# Shaping a minibinder against halobacterial citrate synthase

The target was citrate synthase from Halobacteria: MAIPDRLWPDNSFRAEKSQSSHPSLETAEIENATGVFGILSNSIRLEILSSLHSRSDPIPYTKLRESTSIDDKGQFNYHLRQLDQFVQDQDGEYTLTERGEIIVQHLLSETQAILDE

The starting design was an 80-residue minibinder: NDEIKRIIKLMIKLFKKQSKKEFKDFIDAMKNPPPDPDDPDPGGPPTPGQIIEFIIQMIIEFLLMLLFLIRIIRRRLASQ

Predicted starting complex, target first:
């Protein structure tokens, strides 16, 4: 459950939001899901999130970049900018936001569930 | 299914719009890396190889997103 349940097609979405048009509700859910899922579906961005999750202290820009498999500074910068909802920058040092912590934890749980057969 | 077909068409439309934005963001990010005293390289525009790699990666991410949503929709239909 990596995305808030109101953004996914399930039963919890149908609370008091009854005035919305029926097809447009499903359309809005798809738009939100594609936005979030697109951000999380790249291996370099997952490496960034994993590096920040595995550490309790803020990480400087260069050390974070060196913890990933990408060596081009510009490409790394692009991926970092795509993570602005999940990664926060405090004077050149990086940590996960609260949403970033939640998302990483859910991804780890879903990966473990798939592998534990 | 007509509903799955409509969802796919919507996702393709969103992909076309989003990929233009992401390409522009990619170019800008390549040209304007943050200052880094440990690495003074100012960056620069992407090479043709980097552009091709970026486009391929966008397509892969789109296909993964399609498969994910189709899986969710099929799970929901099976539980109904």
């Amino acid at each position: 459950m990596a995305i808030p349940d109101r953004l996914w097609p399930d039963n919890s979405f149908r609370a008091e939001k009854s005035q919305s048009s029926h097809p447009s509700l499903e359309t809005a859910e798809i738009e939100n899901a594609t936005g979030v899922f697109g951000i999380l579906s790249n291996s370099i961005r997952l490496e960034i999130l994993s590096s920040l999750h595995s550490r309790s202290d803020p990480i400087p820009y260069t050390k974070l970049r060196e913890s990933t498999s990408i060596d081009d500074k510009g490409q790394f910068n692009y991926h970092l900018r795509q993570l602005d909802q999940f990664v926060q920058d405090q004077d050149g040092e990086y940590t996960l936001t609260e949403r970033g912590e939640i998302i990483v934890q859910h991804l780890l749980s879903e990966t473990q569930a798939i592998l534990d057969e | 299914n007509d509903e799955i077909k409509r969802i796919i068409k919507l996702m393709i439309k969103l992909f076309k719009k989003q990929s233009k934005k992401e390409f522009k963001d990619f170019i800008d990010a390549m040209k304007n890396p943050p200052p880094d005293p440990d690495d003074p390289d100012p960056g620069g525009p992407p090479t043709p190889g980097q552009i091709i790699e970026f486009i391929i990666q966008m397509i892969i991410e789109f296909l993964l997103m399609l498969l994910f949503l189709i899986r969710i929709i099929r799970r929901r239909l099976a539980s109904q």

All structures and binding changes were predicted by a computer model, not measured in the lab.

## The two helices and the loop between them

The first mutant combined L64I, M65Q and F68M in the binder's second helix, and predicted binding was stronger than for the starting design. Leu64 had only grazed target Phe37, whereas Ile64 rested against target Ser41. Gln65 traded target Thr34 for Gly38 and, like Met68, stayed against target Phe37. Binder Leu69 and Ile72 also reached that ring, so fuller hydrophobic cover may explain the gain. This mutant became the reference, the design on which further changes were built and judged.

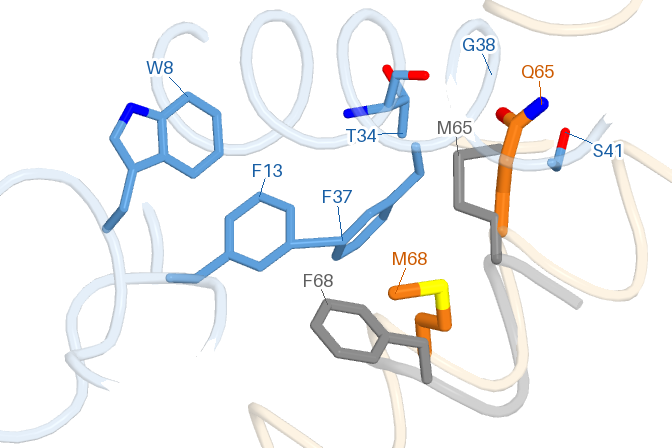
M65Q and F68M near target Thr34, Phe37, Gly38 and Ser41, with old side chains gray, new ones orange and target residues blue. Dashes in these pictures mark polar contacts in a single prediction; only those that persist from model to model count as bonds in the text.

With R6V, P33S and Q80V, computed binding went down, and the changes were dropped. Valine could not replace Arg6's hydrogen bond from the first helix to the backbone of target Leu25, and binder Glu3 lost its bond there too. Ser33 still met target Lys73, although removing a proline may have loosened the loop. The binder's terminal residue 80 had no lasting contact in either form.

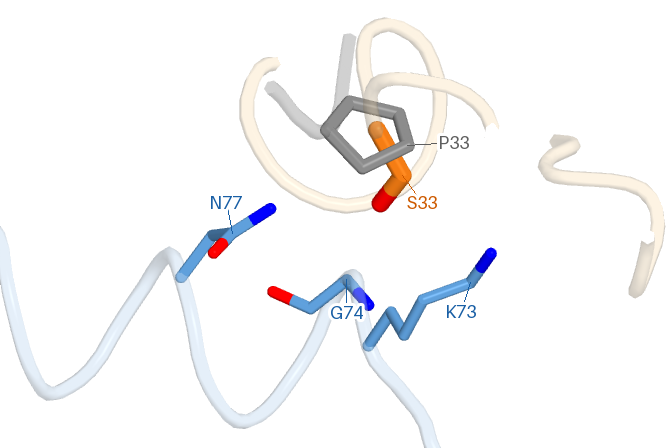
P33S beside target Lys73, Gly74 and Asn77.

E3M and D25G, both in the first helix, made a design far less likely to bind, by the model. In the reference, Glu3 had engaged target Ser24 and Leu25, and Asp25 had lain against target Tyr78. The mutant could not be placed reliably, leaving no new contacts to read. Glycine may have both removed support for the tyrosine and destabilized the helix.

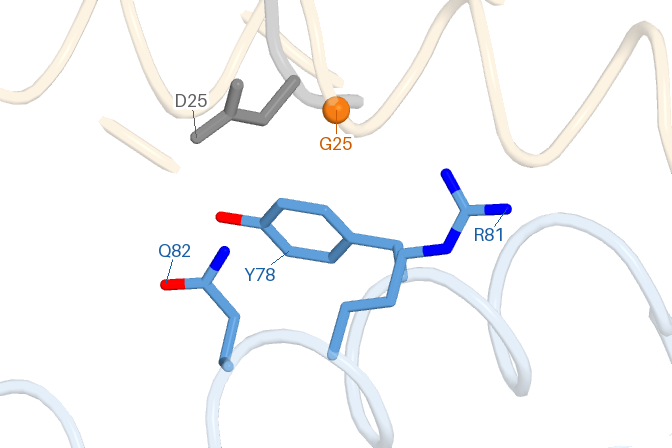
D25G with target Tyr78, Arg81 and Gln82.

A mutant carrying A29T, D39W and E61D ranked far worse, and its position on the target was uncertain. Binder Ala29 had nestled among target Asn77, Tyr78 and Arg81, while binder Asp39 and Glu61 had formed salt bridges with target Arg65 and Arg45, respectively. Crowding by threonine, the charge lost with tryptophan and the shorter reach of aspartate were all plausible causes.

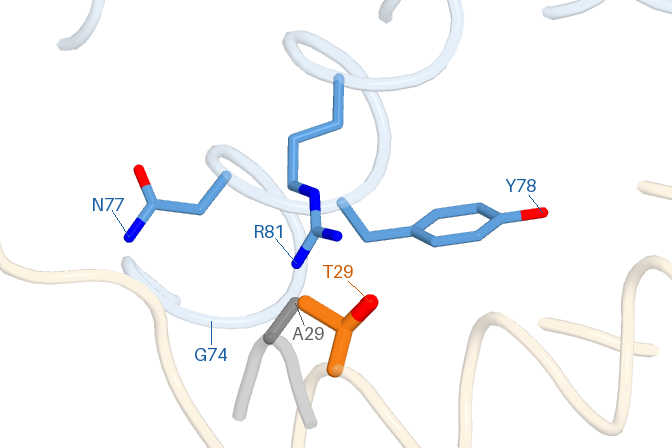
A29T among target Gly74, Asn77, Tyr78 and Arg81.

A29S, D38N and R71K together weakened predicted binding. Near the end of the first helix, Ser29 gained a hydrogen bond to target Arg81, but both it and binder Asn32 lost backbone hydrogen bonds with target Asn77. Binder residue 38 still only brushed target Thr62, and residue 71 remained unengaged. Even an added hydroxyl may therefore have disturbed the close fit of alanine.

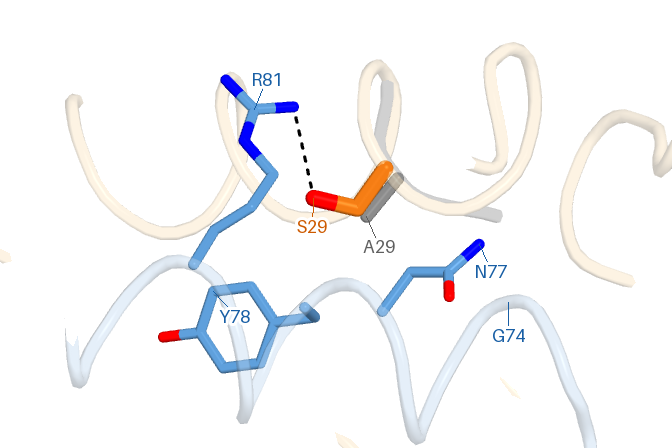
A29S among target Gly74, Asn77, Tyr78 and Arg81.

After Q65F and R71Y in the second helix, computed binding fell sharply, and no trustworthy complex emerged. Binder Arg71 had lacked a regular partner, but Gln65 had sat against target Phe37 and Gly38. A glycine lets a neighboring helix approach closely, so a rigid phenyl ring may have been too bulky there.

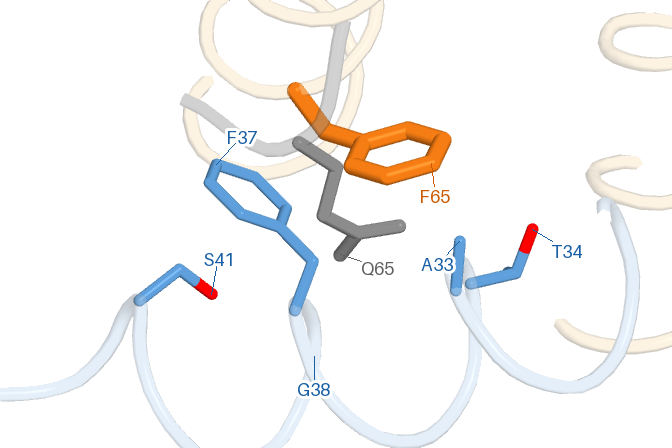
Q65F facing target Thr34, Phe37, Gly38 and Ser41.

## Around target Thr34 and Asn77

The pair M11N and E22N, in the first helix, ranked better. Met11 had simply leaned on target Thr34, whereas Asn11 formed a hydrogen bond with it, a natural pairing of an amide and a threonine. Binder Leu14 also reached that threonine, and Gln65 gained a backbone hydrogen bond with target Ser41. Binder residue 22 remained at the fringe of target Tyr78 and Gln82, suggesting that the benefit arose nearer the threonine. Both changes entered the reference.

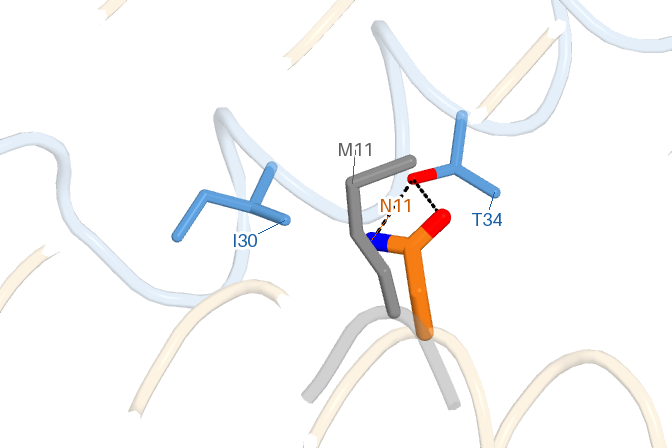
M11N next to target Ile30 and Thr34.

D39Y in the loop and R76N in the second helix were expected to hurt binding. Tyr39 kept the backbone hydrogen bond with target Lys73, and Asn76 exchanged a glancing contact with target Leu25 for one with Phe13. The clearer losses were indirect: binder Ala29 and Asn32 gave up their backbone bonds with target Asn77, and binder Pro33 left target Lys73. A new salt bridge from binder Asp36 to that lysine apparently did not compensate.

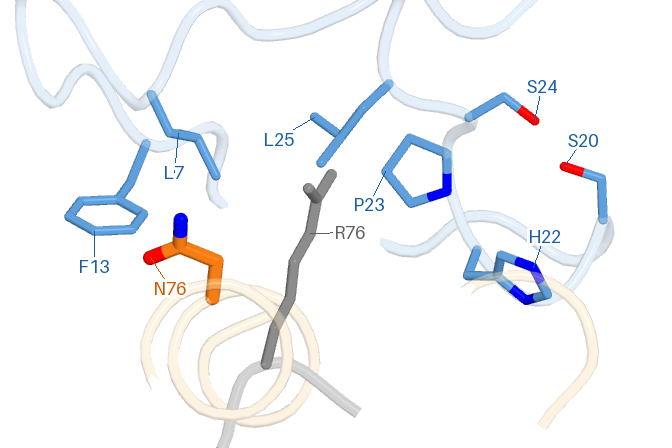
R76N near target Phe13, Pro23, Ser24 and Leu25.

Predicted binding was much weaker with the neighboring changes A29N and M30A. Asn29 still touched target Tyr78 and Arg81 but lost Asn77. Met30 had covered target Gly74 and Gln75, while Ala30 hardly reached the glycine. The salt bridge from binder Asp28 to target Arg81 also disappeared. Adding bulk at one position and removing it from the next probably unseated this end of the helix.

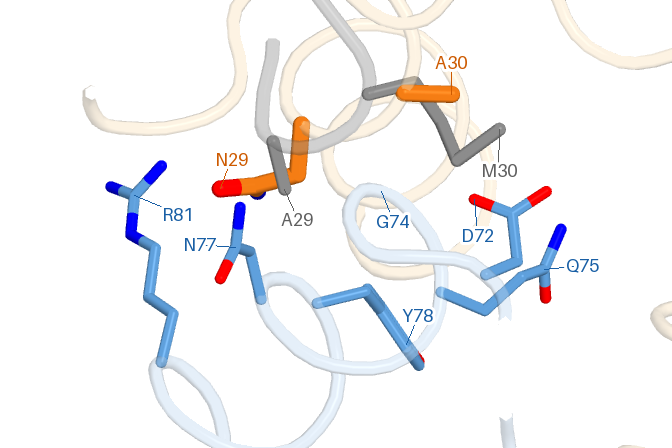
A29N and M30A with target Gly74, Gln75, Asn77, Tyr78 and Arg81.

L10I, Q65I and L77R made the design more likely to bind, by the model, and all three were carried into the reference. Ile10 retained leucine's contacts with target Thr27 and Ile30, and binder residue 77 stayed out of the interface. Ile65 lay across target Thr34, Phe37 and Gly38 as glutamine had, without the backbone bond to Ser41. The contacts did not explain the gain, though a nonpolar side chain may have been easier to bury than an amide.

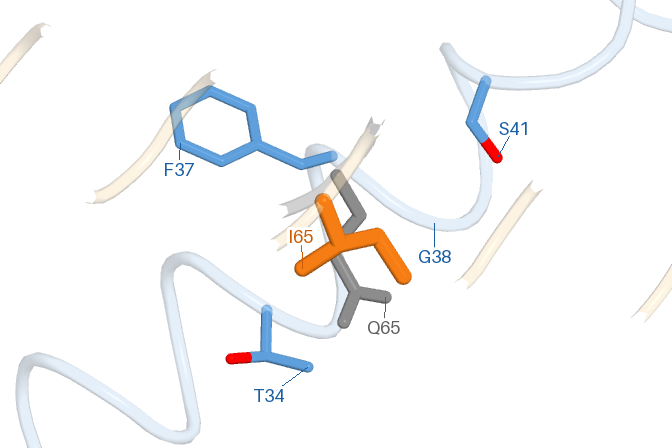
Q65I facing target Thr34, Phe37, Gly38 and Ser41.

## Along the target from Leu25 to Arg45

The mutant with L14K and F54I ranked far worse than this reference. Leu14 had rested on target Glu31 and Thr34; lysine formed a salt bridge with the glutamate but left the threonine. In the second helix, Ile54 still met target Tyr78, though without an aromatic ring. Binder Glu3 and Arg6 also lost their bonds to target Leu25. New polar contacts, including some with target Lys73 and Gln75, seemed a poor exchange for the original fit.

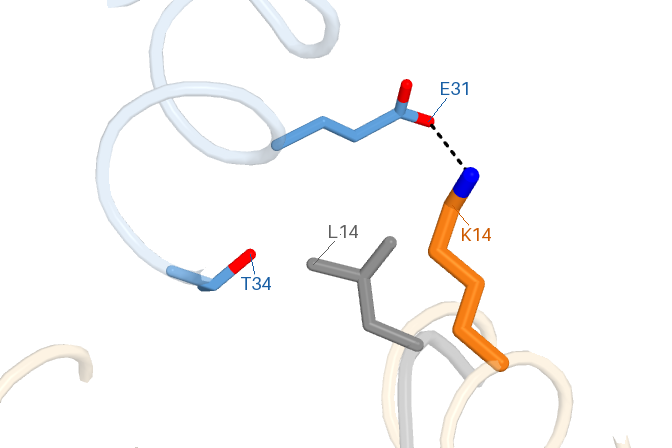
L14K beside target Glu31 and Thr34.

P34W and I72W left computed binding about the same, so neither was kept. In the loop, Trp34 touched target Arg81 in place of proline's partners, Tyr61 and Asn77. Trp72 extended beyond target Phe37 to Leu25 and Ala33. This wider coverage may have been offset by the loss of polar links from binder Asn11, Asp28 and Ala29.

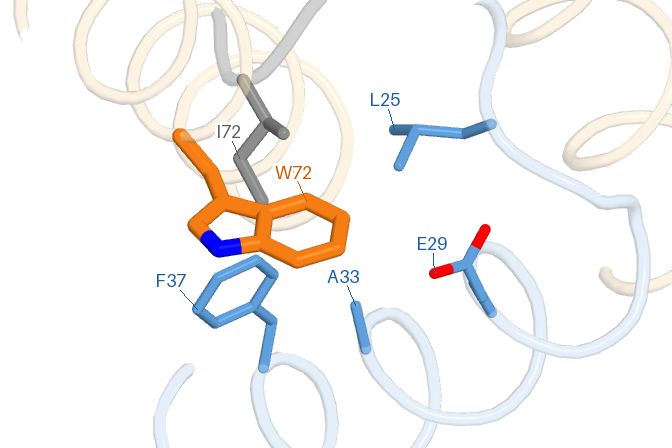
I72W with target Leu25, Glu29, Ala33 and Phe37.

Combining L14V, D28L and I65V lowered computed binding. Val14 kept both of leucine's partners, but uncharged Leu28 could not form the salt bridge with target Arg81, and the shorter Val65 no longer reached target Gly38. Binder Asn11 also lost its bond to target Thr34. Thinner packing and the missing charge could each have contributed.

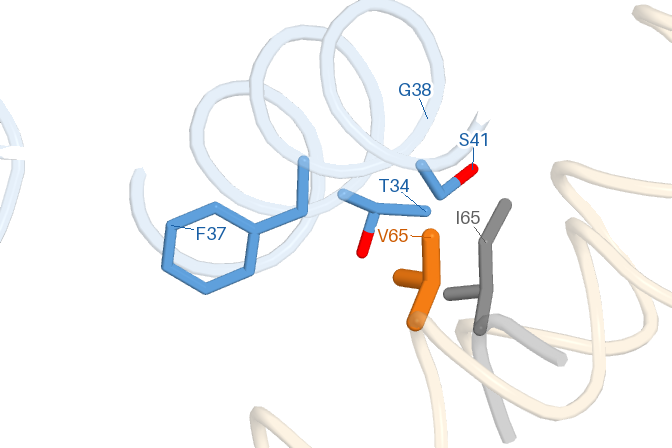
I65V opposite target Thr34, Phe37, Gly38 and Ser41.

M58F, E61F and M68Y put aromatic rings along the second helix and were expected to hurt binding greatly. Glu61 had touched target Ser41, hydrogen-bonded to Asn42 and paired with Arg45; Phe61 met only target Gly38. Phe58 found no stable partner, and Tyr68 lost methionine's contact with target Phe37. The larger side chains thus engaged less of the target, and a phenyl ring offered nothing to its polar patch.

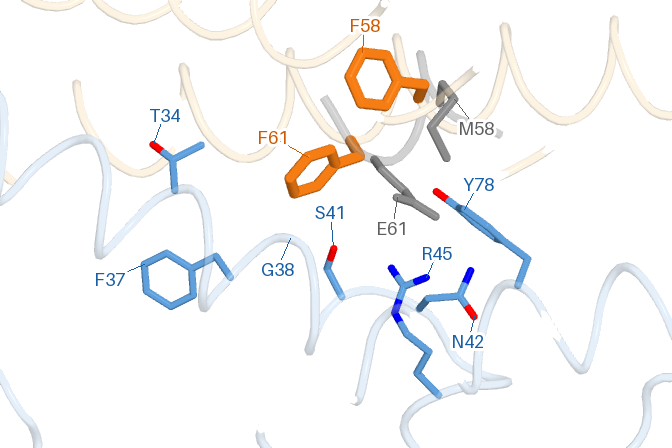
E61F and M58F near target Gly38, Ser41, Asn42, Arg45 and Tyr78.

With L14S and F54Y, predicted binding was weaker. Ser14 fell out of contact with target Glu31 and Thr34, presumably being too short to fill leucine's space. Tyr54 stayed against target Tyr78, but binder Asp25 lost its contact with that ring, so the cost could have come from either site.

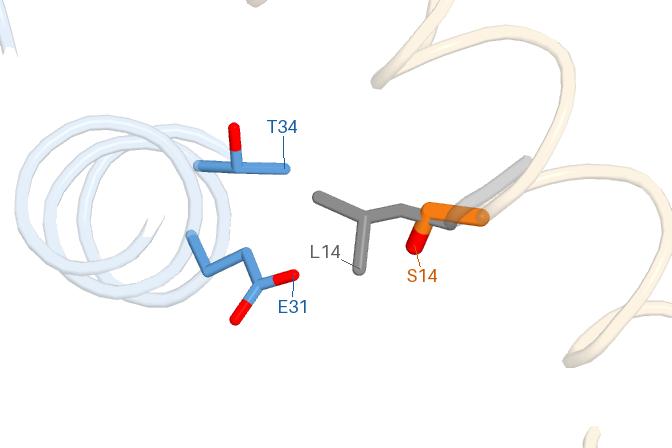
L14S beside target Glu31 and Thr34.

N32Q and E61V gave a mutant far less likely to bind, by the model, which found no dependable placement for it. In the loop, Asn32 had made backbone hydrogen bonds with target Asn77 and Arg81. Valine lacked both the length and the charge that had let Glu61 engage target Asn42 and Arg45. Alongside the aspartate and phenylalanine results, this suggested a need for glutamate, although position 61 was never changed alone.

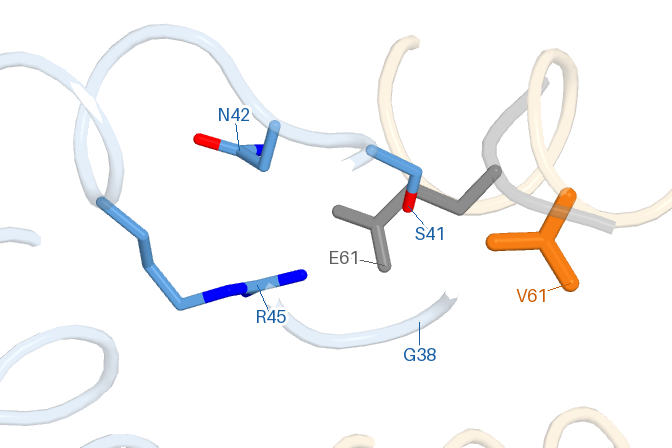
E61V, laid onto the reference's pose, with target Gly38, Ser41, Asn42 and Arg45.

A mutant bearing E3W, N11D and D41S ranked level with the reference and was not adopted. Asp11 preserved the hydrogen bond to target Thr34, and in the loop Ser41 preserved the backbone bond with target Lys73. Trp3 gave up glutamate's contacts with target Ser24 and Leu25. Those contacts thus appeared dispensable, which hinted that D25G had been the more damaging partner of E3M earlier.

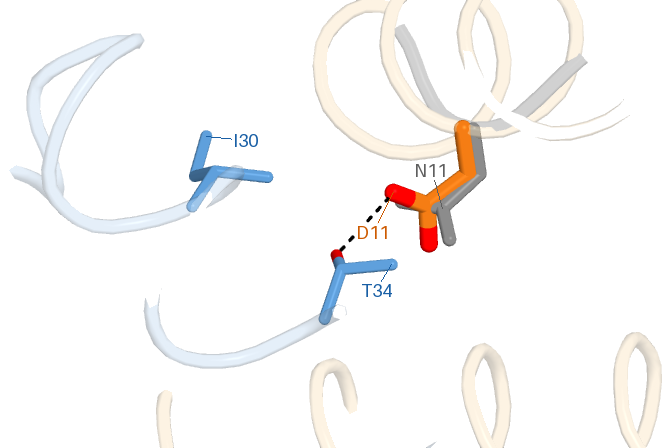
N11D next to target Ile30 and Thr34.

N11Y and I72M were together expected neither to help nor to hurt, and the reference stood. Tyr11 lay against target Thr34 without the hydrogen bond, while binder Leu14 lost touch with that threonine. Met72 reached target Ala33 as well as Phe37, and binder Arg76 gained a salt bridge with target Glu29. Either both positions were tolerant or the gains and losses cancelled.

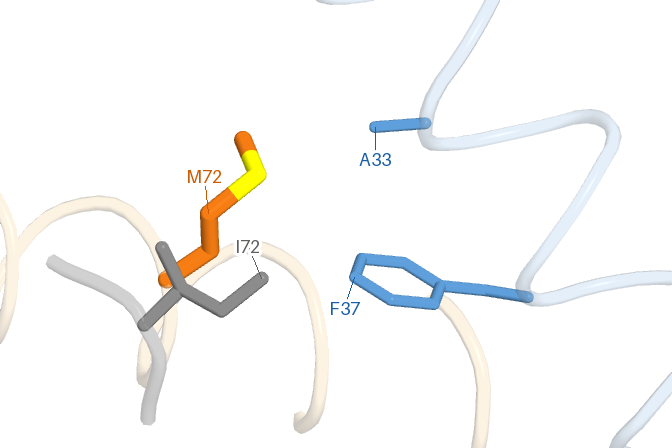
I72M with target Ala33 and Phe37.

## The whole interface

The best design came from the tenth mutant and ranked far better than the start. It carried L10I, M11N, E22N, L64I, M65I (by way of glutamine), F68M and L77R.

Its sequence was: NDEIKRIIKINIKLFKKQSKKNFKDFIDAMKNPPPDPDDPDPGGPPTPGQIIEFIIQMIIEFLIILLMLIRIIRRRRASQ

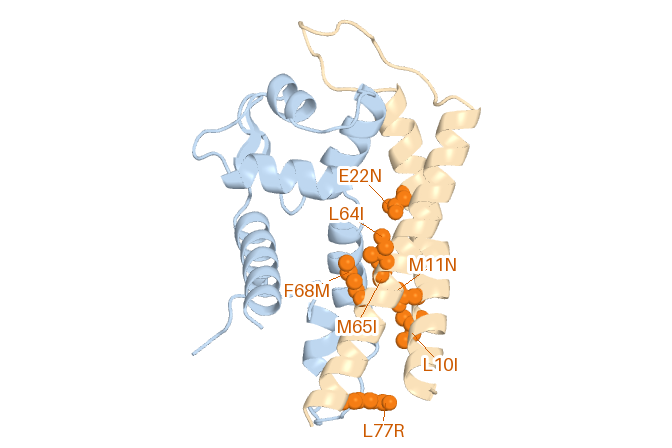
The final complex, with the target pale blue, the binder pale orange and side chains that differ from the start as orange spheres.

Because changes always came in groups, the preferences of single positions remained inferences. Around target Phe37, the predictions favored aliphatic cover from binder Ile65, Met68, Leu69 and Ile72, with Ile64 alongside on target Ser41. Binder position 65 did best with a medium-sized side chain, as mutants with valine or phenylalanine ranked lower. Nearby, the predictions favored a long, acidic Glu61 facing target Asn42 and Arg45.

On the first helix, they favored hydrophobic Ile7 and Ile10 against target Ile30, and leucine at position 14 over target Glu31 and Thr34. Binder position 11 suited a small hydrogen-bonding residue, though it also tolerated tyrosine. Around target Asn77, Tyr78 and Arg81, the preferred binder kept a small Ala29, acidic Asp25 and Asp28, and aromatic Phe26 and Phe54, with Met30 over target Gly74 and the loop making backbone hydrogen bonds with target Lys73 and Asn77.

The predictions argued against enlarging binder Ala29, replacing Glu61 or Leu14, putting glycine at position 25, or placing aromatic rings at positions 39 and 65. A new salt bridge or hydrogen bond did not reliably improve predicted binding when the existing fit was lost in exchange.